# Exploring a minibinder's interface with a DUF6318 protein

Our target is a DUF6318 domain-containing protein from Promicromonosporaceae: MLAAVAMMVAAGCTSDAGTPLAGPHSSAPASASAPEPSPTPSRVVVKPTRPDAMDDDGPAGAEAAAVYFLALDPYMQATGDTAEFEAMSHDVCTFCSARIDQAKMIMEMGDVFTGGEIVVDILHTYRQDVPTGIWPIDIEVREERSTIMTPDGVLAFENDAGTNLARVEVARREGRWVVINVANAPGQ

We start from this 68-residue minibinder: MKTIELKAKEVREYRDYYLGDFYLSLKLPETNDWLQIKFTKNQKYDYVVTEGEDGKIVKIKFSDLEEE

Predicted complex (target, then binder):
Amino acid sequence: MLAAVAMMVAAGCTSDAGTPLAGPHSSAPASASAPEPSPTPSRVVVKPTRPDAMDDDGPAGAEAAAVYFLALDPYMQATGDTAEFEAMSHDVCTFCSARIDQAKMIMEMGDVFTGGEIVVDILHTYRQDVPTGIWPIDIEVREERSTIMTPDGVLAFENDAGTNLARVEVARREGRWVVINVANAPGQ
Amino acid sequence: MKTIELKAKEVREYRDYYLGDFYLSLKLPETNDWLQIKFTKNQKYDYVVTEGEDGKIVKIKFSDLEEE
């Protein structure tokens, strides 16, 4: 069910007498006291939870970091909240910067990203490269269909559901996991 | 080789996560219709978006399009 979000005319800050504008909830603008029209309930965008396994500085932590990082992407595209994805992105990661830039364009244009949830399976975790500290990890990503809709309800992007093989390279830097690269797996 | 120049009110440059597919979507000035161009990872293409007087100008180069 692809519902066009007609919130382009949503001027909730028009000072309508029946709609309080600012709520005391963290960053919620009056949404707690007056339900606003919202996207269809067929999908809830949930922020991935950082797994405790990422506290491990060995291969289990590397694997957990890779899975968590990729799960952040559809959340970031849907919400524009780039903070955790950026924090885990190494400066040399062109995949990372491209995803961040796309999330920013979606928000800037007022477009809506929907779908794209993923399931990641670890296929193989290679030995850490000692000089760089990098763990190369081969994964299988199963991805749900995703779309990006413009404010006037037009489909600007569509990606079919599918399965992809990738290599994620992660390393610890200053006590945190960062992603060095994400690319198609070699030899596929 | 062909080069196409298009005017657009709005441009979207959206990418597939893992396949390298690229979607270039343009909102056309006269009709307000959207034109979407998909480039798969095996297609050679080049494009540039610049600001023009009445919106954006998109130049697209389609190398070897008929052959591949």

Let's look at the site. The binder's first three strands meet the target around A156 and F157, with the target's acidic D111 and D152 nearby. A binder loop carrying Y17 and Y18 reaches the target's F95, R99 and V141. Any residue numbered above 68 is the target's.

Every structure and binding change here is computed, with nothing measured at the bench. We compare each candidate with the template, the best design so far.

## R15→H + D16→G

With R15→H + D16→G, computed binding goes down. H15 keeps the backbone hydrogen bonds to target R99 and Q102 and adds contact with A98, while G16 gains a backbone bond to R99. But the binder shifts, and its Y14 loses target I106.

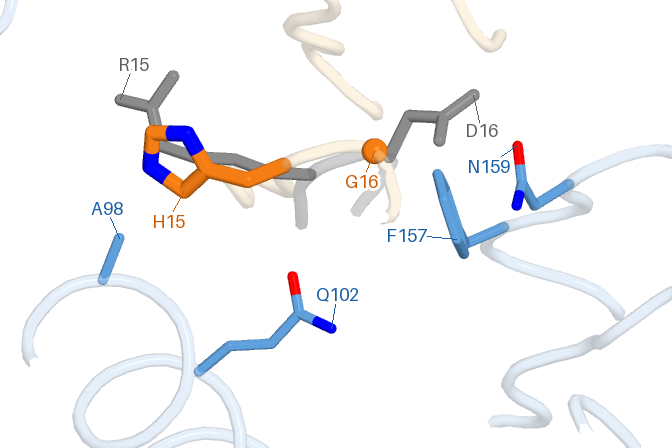
R15→H + D16→G near target A98, Q102, F157 and N159, with old side chains gray, new ones orange and target residues blue. The close-ups each come from a single predicted structure, whose polar contacts are dashed; the text follows the consensus of the predictions, so the two can differ.

## L19→S + W34→F

L19→S + W34→F brings a large predicted gain and becomes our template. On the third strand, F34 gives up tryptophan's hydrogen bond to target D152, keeps T150 and V154, and adds A156. The smaller ring may suit this largely nonpolar patch. Loop residue 19 only grazes the target before and after, but the binder resettles, with D16 and Y23 now hydrogen-bonding to target N159. We can't credit either substitution alone.

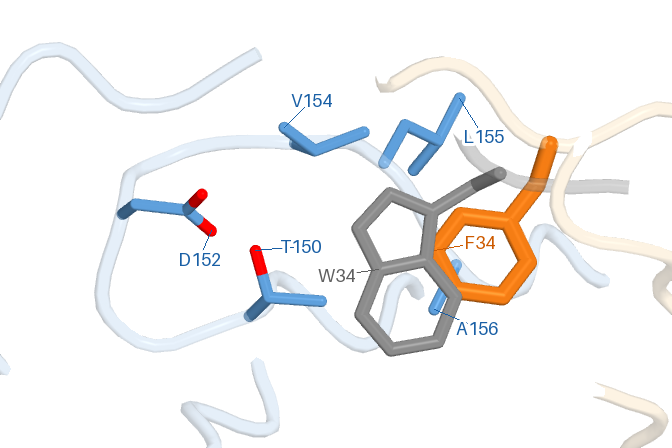
W34→F beside target T150, D152, V154 and A156.

## D16→S + N32→V

The calculation strongly disfavors D16→S + N32→V. Serine removes a negative charge near target E143 and keeps the bond to N159. Valine, however, cannot make the hydrogen bond that loop residue N32 offers target D152, and binder Y23 loses its bond to N159. Those losses may outweigh any charge relief.

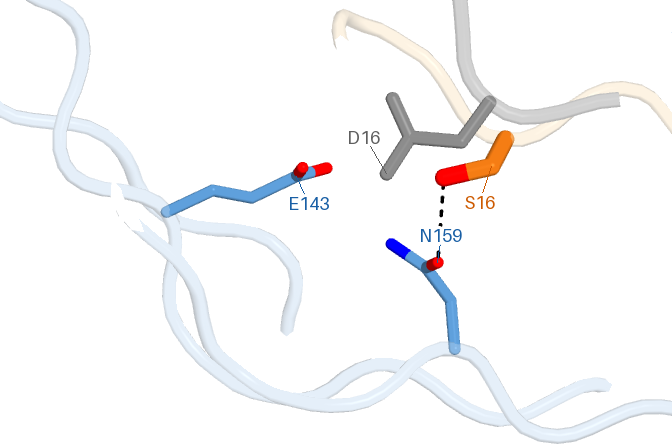
D16→S beside target E143 and N159.

## D16→K + K41→P

D16→K + K41→P comes out far behind in the prediction. You might expect lysine to pair with target E143, but it just rests against N159, without aspartate's hydrogen bond. Binder Y23 also loses its bond there, and the loop proline gives up a faint contact with target N184.

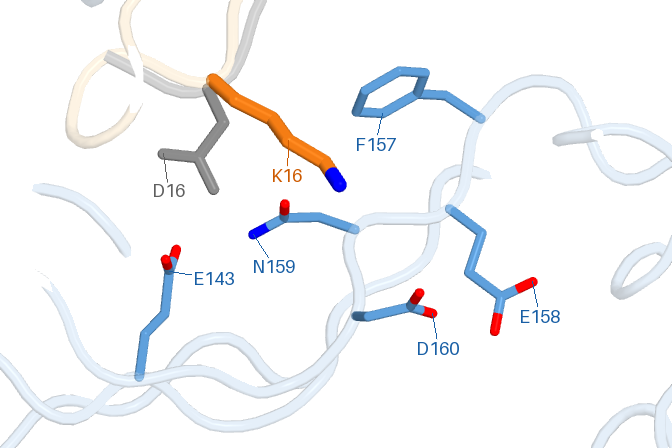
D16→K among target E143, E158, N159 and D160.

## R15→Y + S25→D

R15→Y + S25→D is predicted to diminish binding sharply. This candidate can't be placed reliably, so we have only the old contacts: R15 brushes target R99, and S25, on the second strand, hydrogen-bonds to the backbone of A156. Aspartate may be a poor stand-in for that hydroxyl, though tyrosine could also matter.

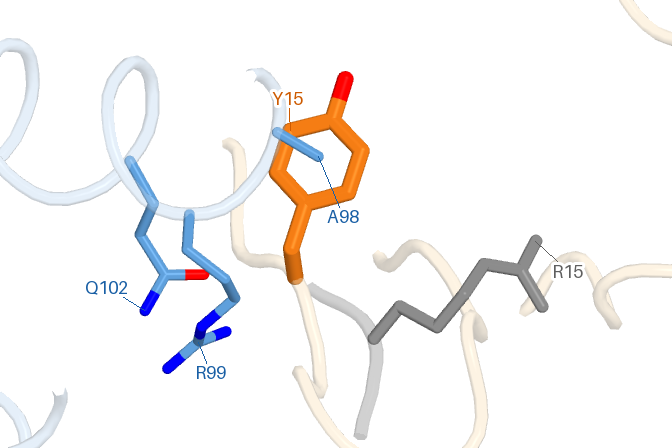
R15→Y near target A98, R99 and Q102.

## D16→G + D21→N

Computed binding goes up with D16→G + D21→N, and both join the template. Glycine sacrifices the bond to target N159 but removes the charge beside E143. Position 21, on the second strand, has no lasting contact either way. Charge relief can't be the whole story: serine, lysine and glycine itself all removed that acid in losing candidates. The partner substitution or the template probably matters.

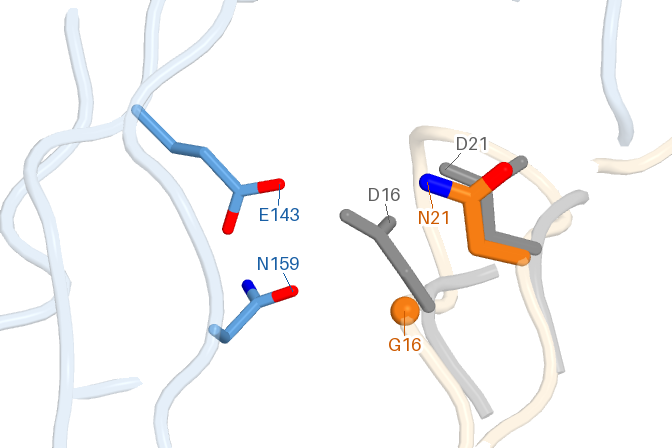
D16→G + D21→N, with target E143 and N159.

## K41→P + Y45→F

K41→P + Y45→F leaves computed binding about level, so the template stays. Proline loses a glancing contact with target Q188, and position 45, on the fourth strand, remains outside the steady interface. Tolerance of proline here hints that K16 caused the earlier loss.

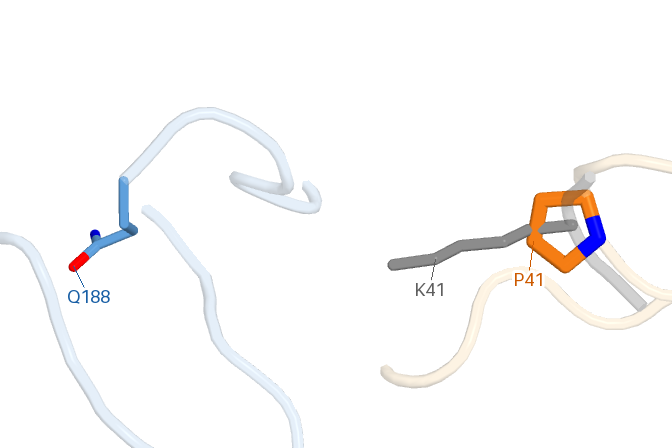
K41→P near target Q188.

## R15→G + Q36→L

For R15→G + Q36→L, we get a predicted loss. On the third strand, Q36 lies against target F157 and hydrogen-bonds to the backbone of E158. Leucine's side chain cannot make that bond and touches A156 instead. G15 gains backbone bonds to target R99 and Q102, but the binder shifts and its S25 loses the bond to A156.

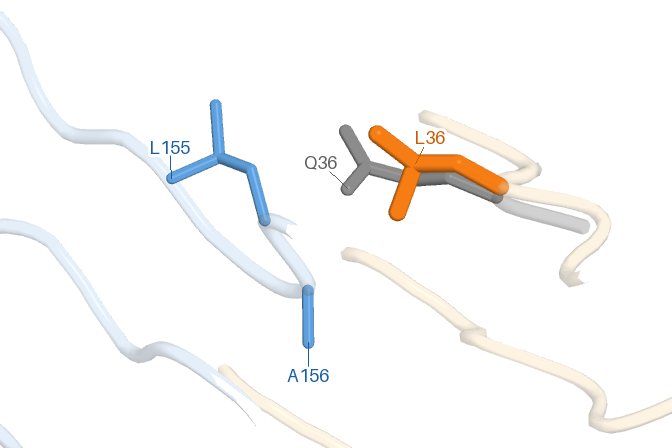
Q36→L near target L155 and A156, with the old binder overlaid on the new pose.

## R12→S + K38→S

R12→S + K38→S is heavily disfavored by the calculation, and no trustworthy placement emerges. In the template, these strand residues form salt bridges, R12 with target D111 and K38 with D160, and R12 also leans on M109 and A156. Short, neutral serines probably can't do that work, though we can't say which change costs more.

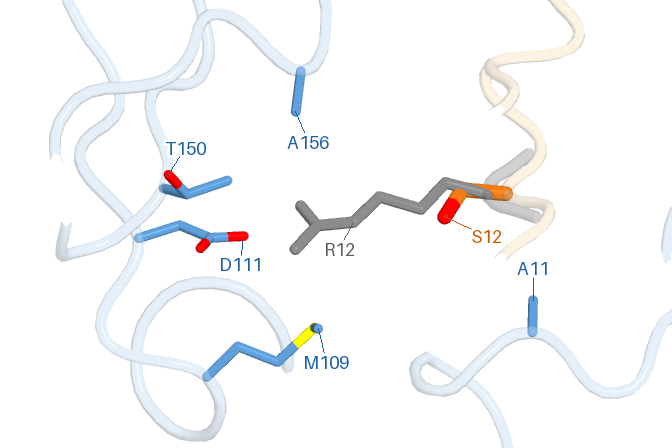
R12→S near target M109, D111 and A156, with the candidate overlaid on the template's pose.

## E13→L + Y17→G

Computed binding drops steeply with E13→L + Y17→G. Position 13 makes no stable contact in either form. Y17, though, sits against F95, A98 and R99 on a target helix, which glycine only skims as the binder shifts. Losing that ring is the likelier cause.

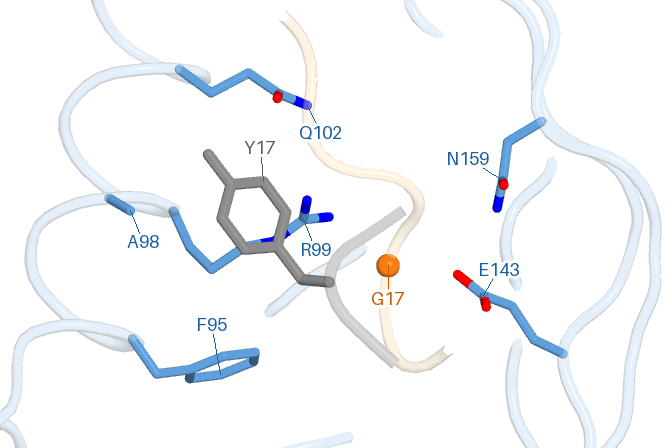
Y17→G beside target F95, A98 and R99.

## F22→T + Y23→F

F22→T + Y23→F falls behind in the prediction. On the second strand, F23 still meets target F157 but lacks the hydroxyl that bonds to N159, which plausibly explains the result. Position 22 has no firm target contact before or after, although it could affect the binder's own fold.

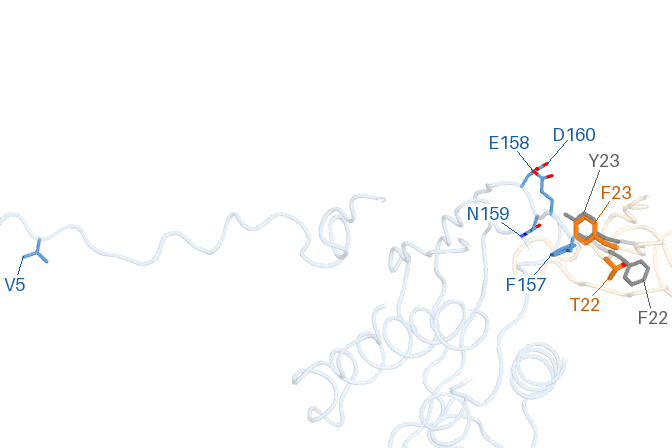
F22→T + Y23→F, with target F157, E158 and N159.

## Y18→F + N32→F

Y18→F + N32→F gives a large predicted loss. Without its hydroxyl, residue 18 loses the hydrogen bond to target D73. The binder adopts a different pose, where F18 keeps V141 and N164 but trades L70 and F95 for A166 and V182, and loses the backbone bond to N184. Position 32 gives up only light contacts, so the hydroxyl may be what holds the ring in place.

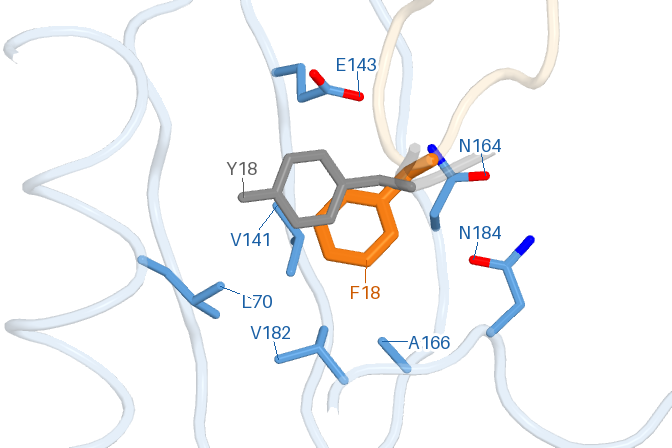
Y18→F among target L70, V141, N164, A166 and V182.

## T40→I + Y45→F

With T40→I + Y45→F, the prediction is essentially unchanged, and we keep the template. Neither the loop position nor the strand position engages the target steadily, before or after. The binder shifts and its Y18 picks up target E143, without evident benefit.

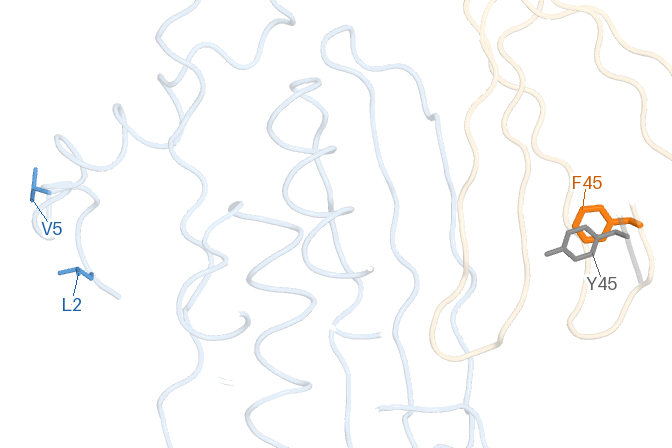
Y45→F with target L2 and V5.

## E13→A + S19→Y

E13→A + S19→Y sends computed binding far down. A13 just brushes target M105, while Y19 replaces serine's faint contacts with packing against A183 and a backbone bond to N184. But the binder moves: Y17 loses target F95, and Y18 loses L70. The bulky newcomer may be gaining at its neighbors' expense.

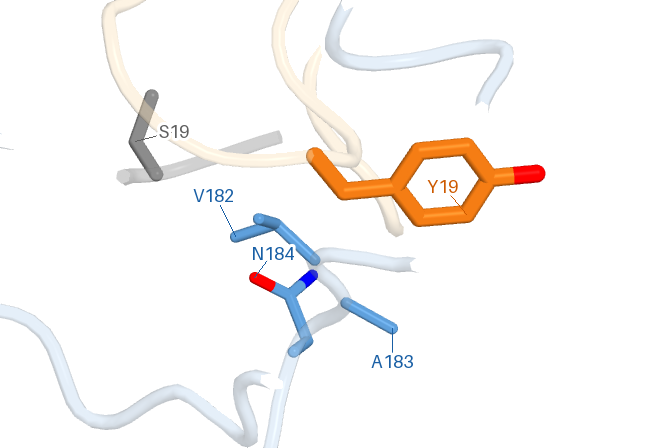
S19→Y near target V182, A183 and N184, with the old binder overlaid on the new pose.

## E10→V + F22→Y

The prediction puts E10→V + F22→Y far behind. On the first strand, position 10 loses a marginal contact with target M109, while Y22 gains one with F157. These small changes don't explain much. The accompanying shift might, since binder R12 and S25 lose target A156, and Y18 loses L70.

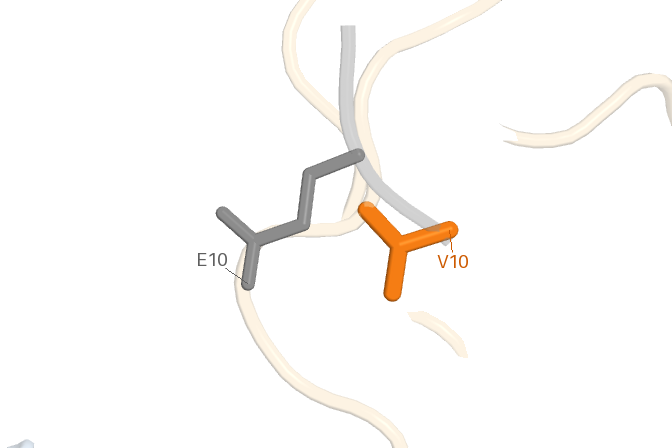
E10→V, with the old binder overlaid on the new pose and no target residue close enough to draw.

## What this target wants

Our best design carries L19→S + W34→F + D16→G + D21→N and comes out far ahead of the start in the prediction, with a confidently modelled interface: MKTIELKAKEVREYRGYYSGNFYLSLKLPETNDFLQIKFTKNQKYDYVVTEGEDGKIVKIKFSDLEEE

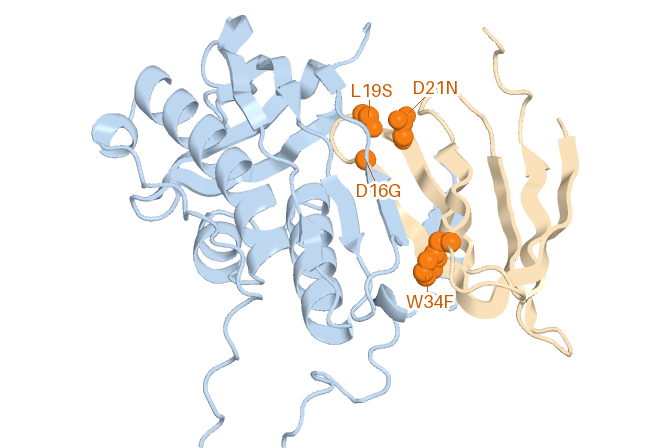
The final complex, with the target pale blue, the binder pale orange and side chains that differ from the start as orange spheres.

So what do the predictions favor? Every substitution comes paired, so these lessons are inferences.

They favor aromatic rings on the binder: Y17 against the target helix at F95, Y18 among L70, F95 and V141, Y14 on I148 and F157, Y23 on F157, and F34 on T150, V154 and A156. At positions 18 and 23 they prefer tyrosine, whose hydroxyl reaches target D73 and N159 respectively.

They also favor polar S25 and Q36 for bonding to the target's backbone, and long, positive R12 and K38 opposite target D111 and D160. Small residues serve at 16 and 19, depending on context.

They disfavor candidates that strip away the ring at 17, those hydrogen bonds or those salt bridges, or that put lysine at 16 or tyrosine at 19. And be wary of a new contact that comes at the price of established ones.